Client: The target is a DsrE family protein, and my binder is a nanobody.

Target sequence: MKKNHLYILWTNDNPLTAEHMVMMYSKNALLRNWWDEVTVIIWGATSKLVAENDNIQQLIKEGEESGVKFSGCLACANNLGTTEKLMELGIELKLWGEPLTELIKNKENILTV

Starting nanobody: EVQLVESGGGLVQPGGSLTLSCAASGFTVSTNDMAWYRQAPGKKRELVAFIDSGGSILYMDSVKGRFTISRDNAKNSVYLQMNSLRAEDTAVYYCAAQDIAERSISWGQGTLVTVSS

Predicted complex (target, then binder):
Amino acid sequence: MKKNHLYILWTNDNPLTAEHMVMMYSKNALLRNWWDEVTVIIWGATSKLVAENDNIQQLIKEGEESGVKFSGCLACANNLGTTEKLMELGIELKLWGEPLTELIKNKENILTV
Amino acid sequence: EVQLVESGGGLVQPGGSLTLSCAASGFTVSTNDMAWYRQAPGKKRELVAFIDSGGSILYMDSVKGRFTISRDNAKNSVYLQMNSLRAEDTAVYYCAAQDIAERSISWGQGTLVTVSS
Repeated sequence: MKKNHLYILWTNDNPLTAEHMVMMYSKNALLRNWWDEVTVIIWGATSKLVAENDNIQQLIKEGEESGVKFSGCLACANNLGTTEKLMELGIELKLWGEPLTELIKNKENILTV
Repeated sequence: EVQLVESGGGLVQPGGSLTLSCAASGFTVSTNDMAWYRQAPGKKRELVAFIDSGGSILYMDSVKGRFTISRDNAKNSVYLQMNSLRAEDTAVYYCAAQDIAERSISWGQGTLVTVSS
């Protein structure tokens, strides 16, 4: 019975969207018990946003303190040169291609931003 | 305290092989992200090979087919088998572990690999 796990595929690198939607919703969703688990997947342009923007890095830390899980695509980070920085920030990196495919095929709750 | 100790570097001729070892203490290799980086003189440190906690592996393009990352859970160690070495592989090689609790990378001291005819 894990239909209460939300996955946010986070690809939009606009800092306002990051702060006022992704970080706000993911944190509140856990604090208000709308979801049991929230995982934010950092993939694409957001790999650079996270590596380069101090305010976003602080918001991620606050989300993690509230229980939000953040995970980045390893292949994407390697292509963009962000691997070392994301690791320094404590962000898990993994090959997300196959896991995301499984989430989609299993009709898991995926919100693309 | 996390400690990573590299060994196995040395001087080798082009086409030769070396095995680098990274012995870890203060955490468990099998459940963490581990990597090898290298830094050549005057260049930025670059990722060579990455093995995630689930065992999935990524190599930089220039070493694919020549280098192999592996881990030995019984010895709490990570290895880099380097075959068909080229002059451009000359660098200090560093073992790295992701320290999620400290939000940092733990690094070994580095081991020098010199590929010279």

Where is the site?

Consultant: It spans helices and loops, where hydrophobic target residues such as Leu74, Met87 and Leu93 lie among several glutamates. Numbering runs sequentially along each chain and follows no antibody scheme. Every structure and every effect on binding here is a computational judgement, with nothing measured.

Client: The first candidate is p.Ser56Trp in CDR2, where serine rests against target Leu95. Suppose I say it would impair recognition. True?

Consultant: True, recognition is predicted to be impaired. The tryptophan cannot be placed reliably, perhaps because its ring is too bulky here. The starting design remains the incumbent, the best so far, on which each new mutation is made.

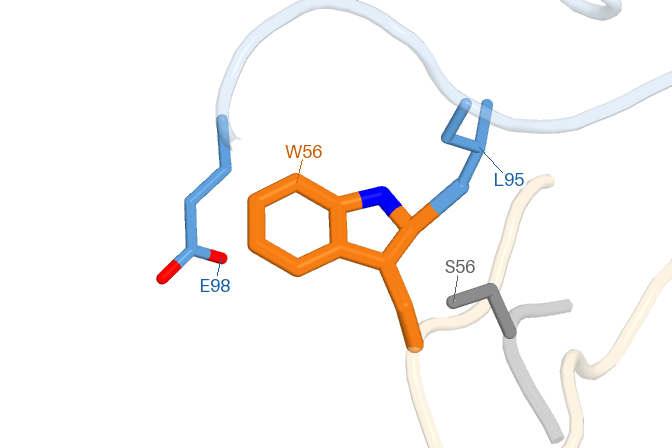
The p.Ser56Trp mutation with target Leu95 and Glu98, showing the old side chain in gray, the new one in orange and target residues in blue. Dashes in these pictures mark polar contacts in a single prediction; the description keeps to bonds found in a majority of the models.

Client: In CDR3, Gln98 touches target Met87 and hydrogen-bonds to the backbone of Met87 and Ile91. Should p.Gln98Met be considered a gain-of-binding variant?

Consultant: No, it is predicted to lose binding, and its pose is uncertain. Methionine has similar reach but lacks the polar amide, which may be the cost.

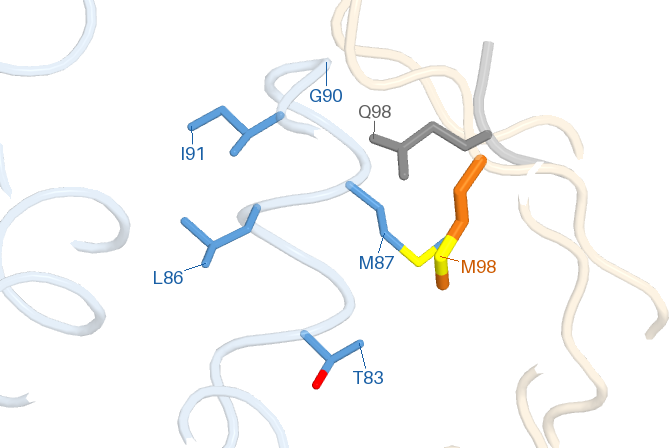
The p.Gln98Met variant laid onto the earlier pose, with target Thr83, Leu86, Met87, Gly90 and Ile91.

Client: Predict the outcome on complex formation of p.Gln98Ile, which replaces the same backbone-bonding glutamine.

Consultant: Complex formation is predicted to be disfavoured. No dependable arrangement emerges, but a branched hydrocarbon would presumably leave those target backbone groups without a partner.

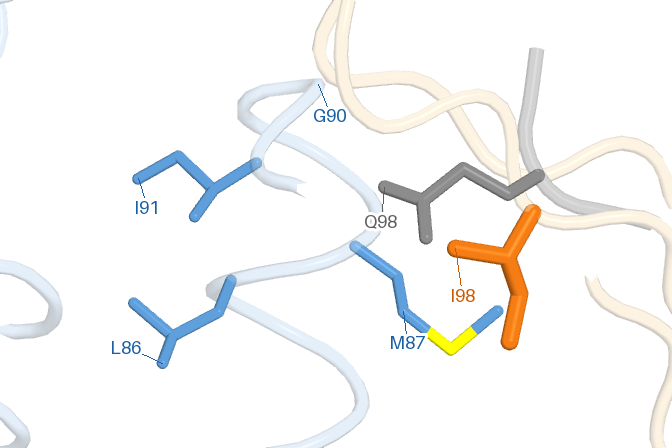
The p.Gln98Ile variant laid onto the earlier pose, with target Leu86, Met87, Gly90 and Ile91.

Client: Trading that glutamine and its hydrogen bonds for leucine, p.Gln98Leu, would impair recognition. True?

Consultant: True, the prediction is poorer recognition, again without a trustworthy pose. Differently shaped hydrophobic side chains all fall short, which suggests that polarity matters here.

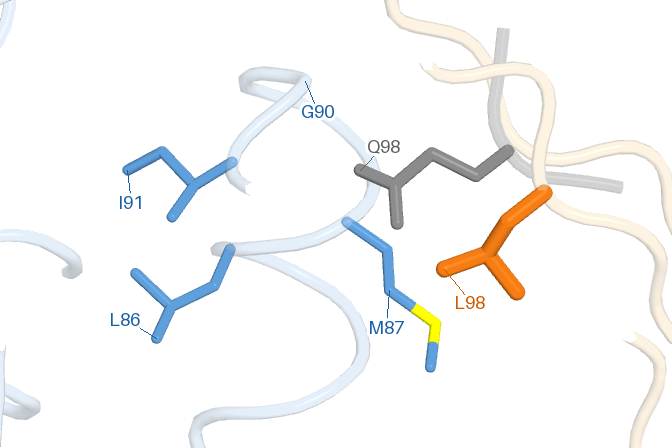
The p.Gln98Leu mutation with target Leu86, Met87, Gly90 and Ile91.

Client: Ile100 in CDR3 only grazes target Gly90. Is p.Ile100Arg a gain-of-binding variant?

Consultant: Yes, the predicted gain is large. Arginine lies against target Gly90 and Glu92 and forms a salt bridge with the latter, so a long, positive side chain probably exploits a charge that isoleucine cannot. Elsewhere, binder Tyr37 gains a hydrogen bond to target Thr83 and binder Leu58 meets target Ala75, while binder Phe50 leaves Thr83. This candidate becomes the incumbent.

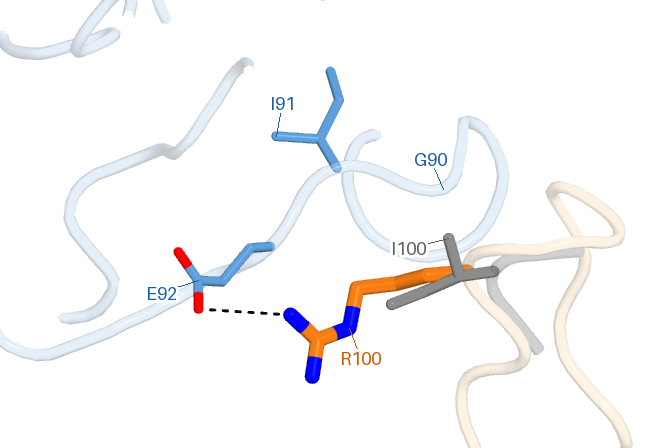
The p.Ile100Arg mutation with target Gly90, Ile91 and Glu92.

Client: Ile57 in CDR2 just brushes target Leu95. What does p.Ile57Lys do to complex formation?

Consultant: It is predicted to be disfavoured. Lysine has the same marginal contact. Binder Tyr37 loses its hydrogen bond to target Thr83, yet binder Asp33, Phe50 and Ser56 gain contacts, so the interface offers no clear explanation.

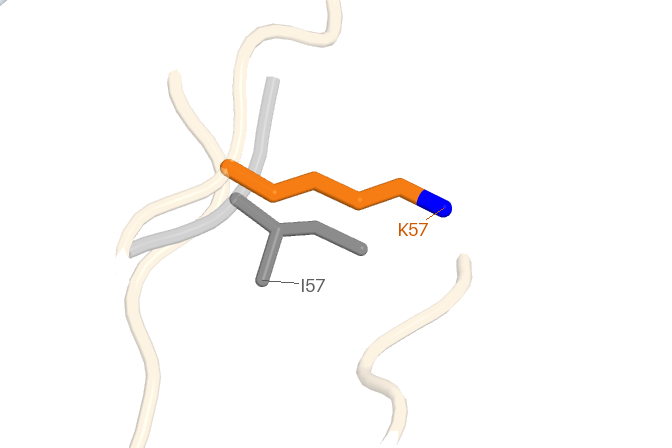
The p.Ile57Lys mutation, with no target residue near enough to draw.

Client: Asp33 in CDR1 scarcely reaches target Leu93. My statement is that p.Asp33Tyr would impair recognition. True?

Consultant: True, predicted recognition falls sharply. The ring settles against target Glu92 and Leu93, but binder Tyr37 loses its hydrogen bonds to target Thr83 and the Glu84 backbone, along with its contact with Met87. Accommodating the ring may shift the nanobody at the expense of its framework contacts.

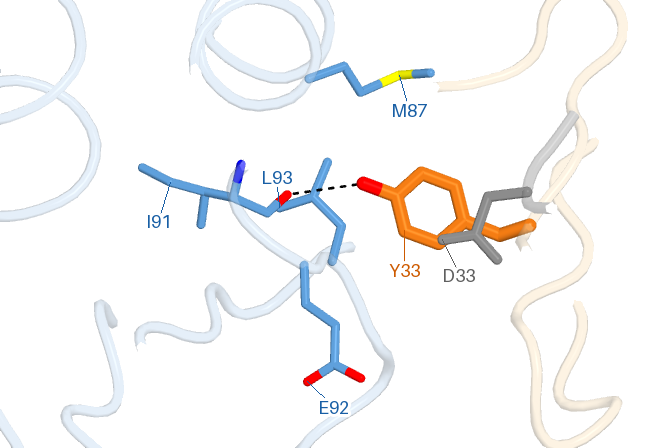
The p.Asp33Tyr mutation with target Met87, Ile91, Glu92 and Leu93.

Client: Ile105 in CDR3 sits against target Glu84, Met87 and Glu88. Does p.Ile105Lys count as gain-of-binding?

Consultant: No, it is expected to lose binding heavily, and its placement is unresolved. Despite the neighbouring glutamates, this position probably needs a hydrophobic side chain to cover target Met87.

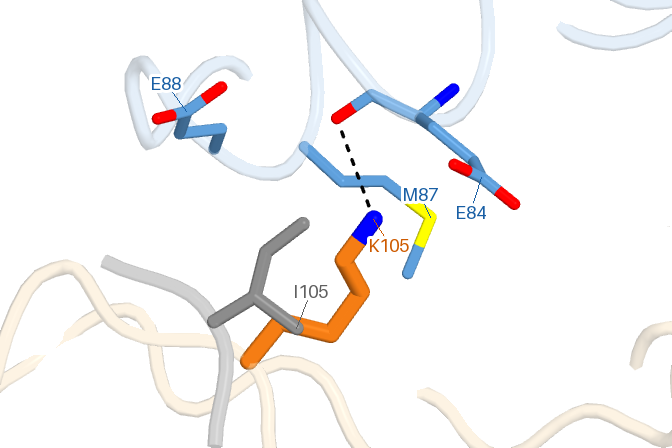
The p.Ile105Lys mutation with target Glu84, Met87 and Glu88.

Client: Arg103 in CDR3 forms a salt bridge with target Glu64 and touches Lys61, Leu89 and Gly90. Predict the outcome of p.Arg103Leu.

Consultant: Complex formation is predicted to be strongly disfavoured. There is no reliable pose to inspect, but a short, uncharged leucine cannot keep the salt bridge, which is the likely cause.

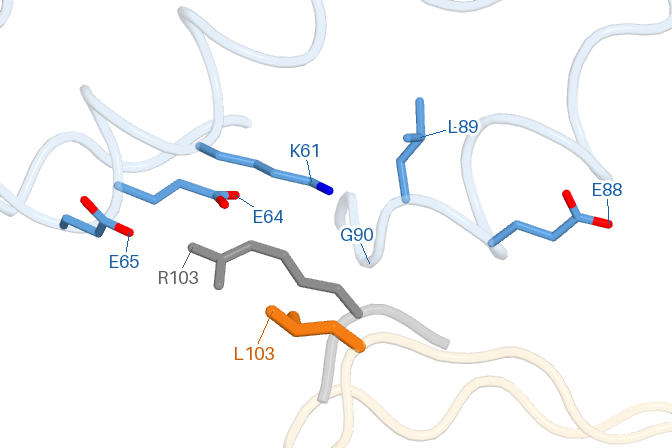
The p.Arg103Leu mutation with target residues including Lys61, Glu64, Leu89 and Gly90.

Client: Binder Gln98 still touches target Met87 and bonds to the Met87 and Ile91 backbone. The mutation p.Gln98Thr would impair recognition. True?

Consultant: Not true; recognition is predicted to improve. Threonine gives up those bonds and rests on target Gly90. Binder Asp33 gains a hydrogen bond to the target Leu93 backbone, though it also nears the like-charged Glu92. Binder Phe50 regains target Thr83, while binder Tyr37 and Leu47 lose contacts.

Glutamine's bonds thus look dispensable, at least with Arg100 present. A small polar residue may let the loop settle in a way that the larger hydrophobic ones do not. The incumbent now carries p.Gln98Thr and p.Ile100Arg.

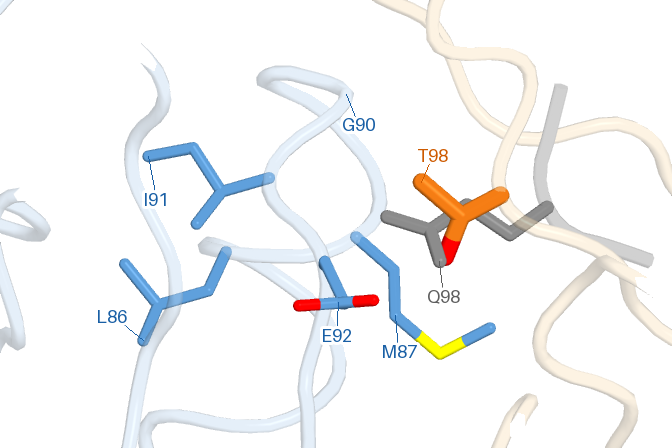
The p.Gln98Thr mutation with target Leu86, Met87, Gly90, Ile91 and Glu92.

Client: Asp52 in CDR2 leans on target Lys94 and hydrogen-bonds to the Leu95 backbone. Should p.Asp52Tyr be considered gain-of-binding?

Consultant: No, a large loss of binding is predicted, with no credible pose. The ring is probably too big for a spot so close to the target backbone.

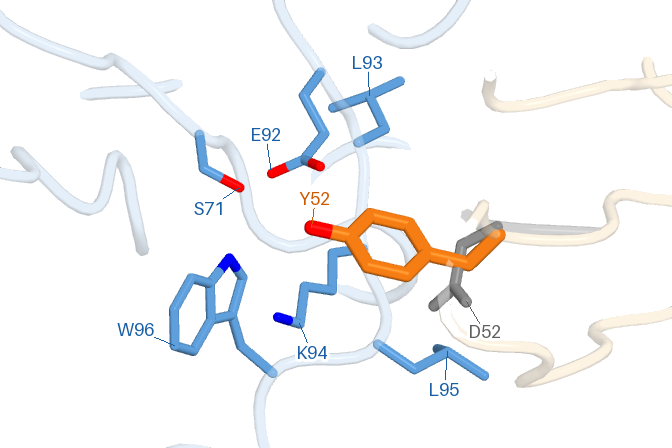
The p.Asp52Tyr variant laid onto the earlier pose, with target residues including Leu93, Lys94, Leu95 and Trp96.

Client: For that same aspartate, beside target Lys94 and Leu95, predict the outcome of p.Asp52Glu.

Consultant: It is predicted to leave complex formation essentially unaffected. Glutamate keeps both the packing and the backbone hydrogen bond, suggesting that the carboxylate matters more than its exact reach. The incumbent keeps aspartate.

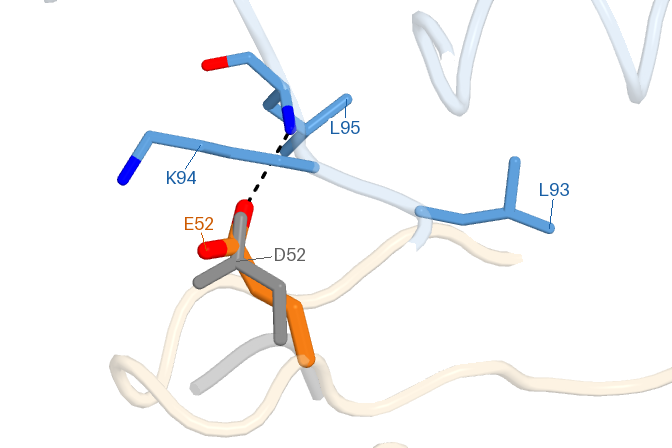
The p.Asp52Glu mutation with target Leu93, Lys94 and Leu95.

Client: In this incumbent, Ile105 contacts target Met87 and Glu88. With Thr98 now in the binder, p.Ile105Lys would impair recognition. True?

Consultant: True, the predicted impairment is again severe, and the geometry is again uncertain. The same result in both backgrounds supports the idea that a charged side chain is a poor cover for target Met87.

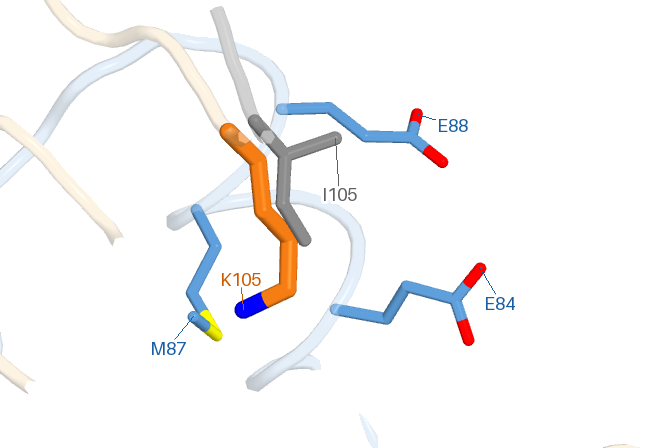
The p.Ile105Lys variant laid onto the earlier pose, with target Glu84, Met87 and Glu88.

Client: Ser104 in CDR3 skims the target from Met87 to Gly90. Is p.Ser104Lys a gain-of-binding variant?

Consultant: No, the computed effect is about neutral. Lysine skims the same stretch and forms no salt bridge with target Glu88, so merely being near an acid seems insufficient. The mutation is not kept.

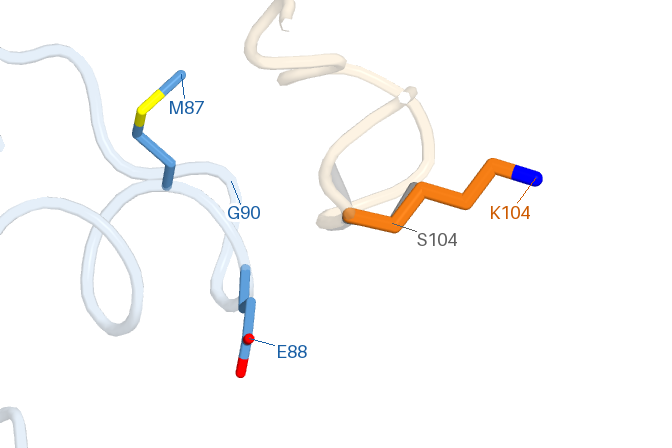
The p.Ser104Lys mutation with target Met87, Glu88 and Gly90.

Client: Binder Arg100 lies along target Glu92 and pairs with its charge. How does p.Arg100Lys affect complex formation?

Consultant: It is predicted to stay about the same. Lysine loses the packing but retains the salt bridge, which points to positive charge as the useful feature. Arginine stays in the incumbent.

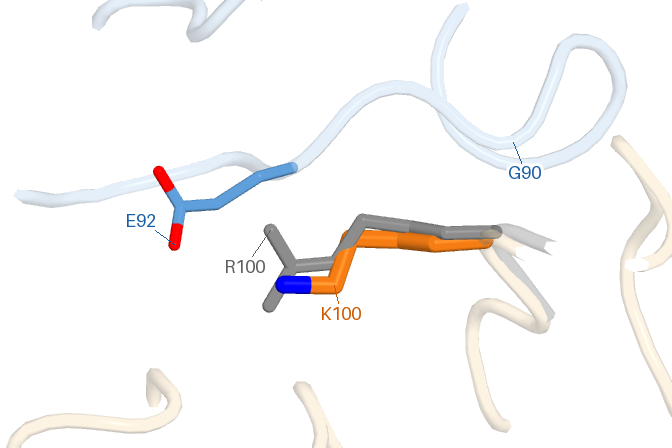
The p.Arg100Lys mutation with target Gly90 and Glu92.

Client: Binder Asp52 touches target Lys94 and bonds to the Leu95 backbone. Say p.Asp52Pro would impair recognition. True?

Consultant: True, and the predicted drop is large. Proline loses both interactions and makes only glancing contact with target Leu74 and Leu93. Its side chain cannot hydrogen-bond and may distort CDR2, and contacts gained elsewhere apparently do not compensate.

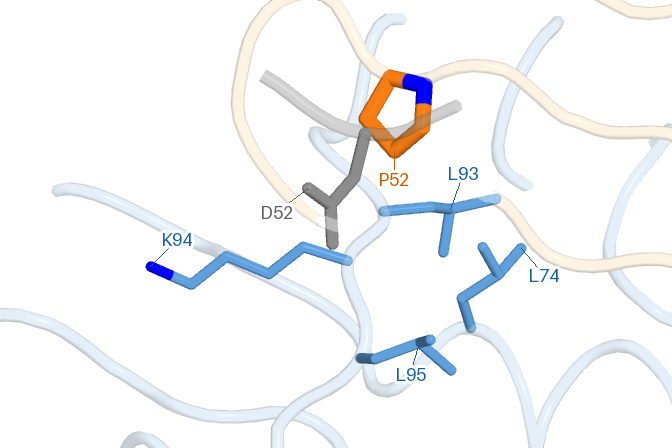
The p.Asp52Pro mutation with target Leu74, Leu93, Lys94 and Leu95.

Client: Binder Ile57 still hardly meets target Leu95. Should p.Ile57Thr be considered gain-of-binding?

Consultant: No, modelled binding is about level, so the incumbent stands. Threonine is just as peripheral. The earlier loss with lysine may therefore reflect its charge or length more than any need for isoleucine.

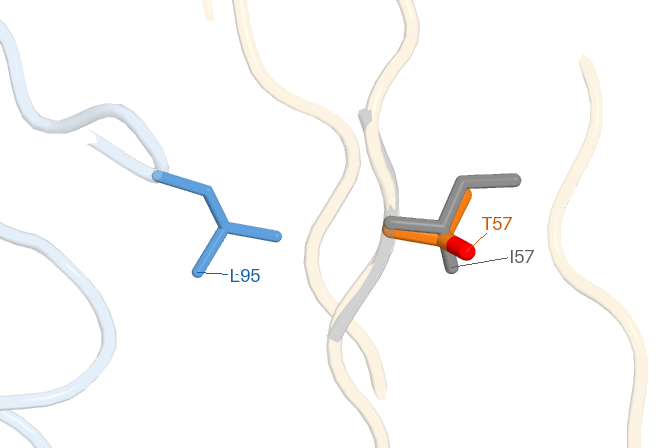
The p.Ile57Thr mutation with target Leu95.

Client: Phe50 in CDR2 nestles against target Leu74, Thr83, Met87 and Leu93. Predict the outcome of p.Phe50Tyr.

Consultant: Complex formation is predicted to be largely unchanged. Tyrosine covers the same residues, so the ring appears to do the work while the hydroxyl adds little. Phenylalanine is retained.

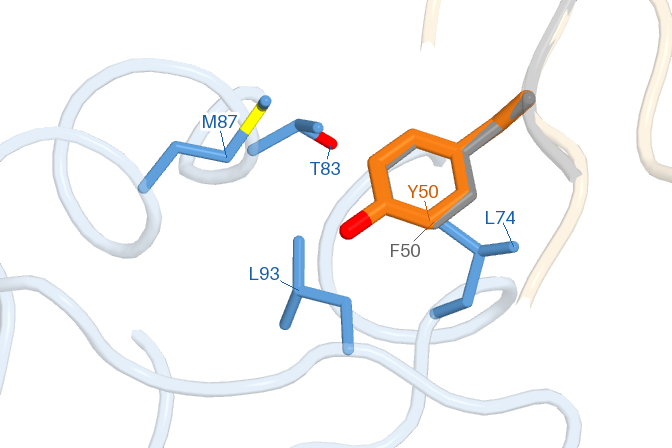
The p.Phe50Tyr mutation with target Leu74, Thr83, Met87 and Leu93.

Client: Binder Arg103 now rests on target Lys61 and bridges to Glu64. The mutation p.Arg103Met would impair recognition. True?

Consultant: True, recognition is predicted to be greatly impaired. Methionine contacts target Lys61 and Leu89, but the Glu64 salt bridge disappears, as does the one between binder Arg45 and target Glu84. Together with the leucine result, this suggests that packing cannot replace the charge.

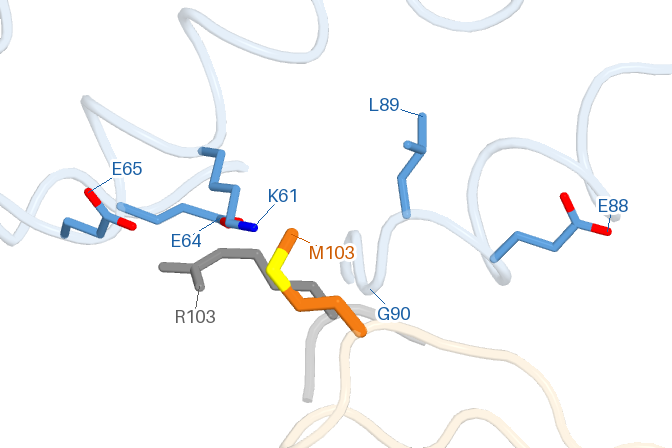
The p.Arg103Met mutation with target residues including Lys61, Glu64 and Leu89.

Client: Which design comes out best overall?

Consultant: The one carrying p.Gln98Thr and p.Ile100Arg. It is predicted to bind far better than the start, and its interface is modelled with confidence.

Final nanobody: EVQLVESGGGLVQPGGSLTLSCAASGFTVSTNDMAWYRQAPGKKRELVAFIDSGGSILYMDSVKGRFTISRDNAKNSVYLQMNSLRAEDTAVYYCAATDRAERSISWGQGTLVTVSS

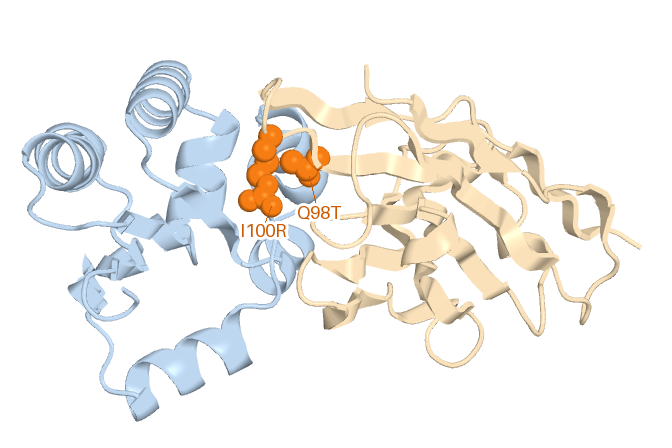
The whole final complex, with the target in pale blue, the binder in pale orange and the changed side chains, Thr98 and Arg100, as orange spheres.

Client: So what does this target want from a binder?

Consultant: The predictions favour positive charges that actually reach a glutamate: arginine or lysine at binder position 100 for target Glu92, and arginine at 103 for target Glu64. They also favour hydrophobic cover around target Met87, from isoleucine at binder position 105 and phenylalanine or tyrosine at 50. Binder position 52 suits aspartate or glutamate, bonded to the target Leu95 backbone, and 98 suits a small, polar threonine. Framework residues Tyr37, Arg45 and Trp107 meet target Glu84, though no candidate tests them directly.

On the binder, the predictions argue against bulky aromatics at 33, 52 and 56, proline at 52, hydrophobic replacements at 98 and 103, and lysine at 57 or 105.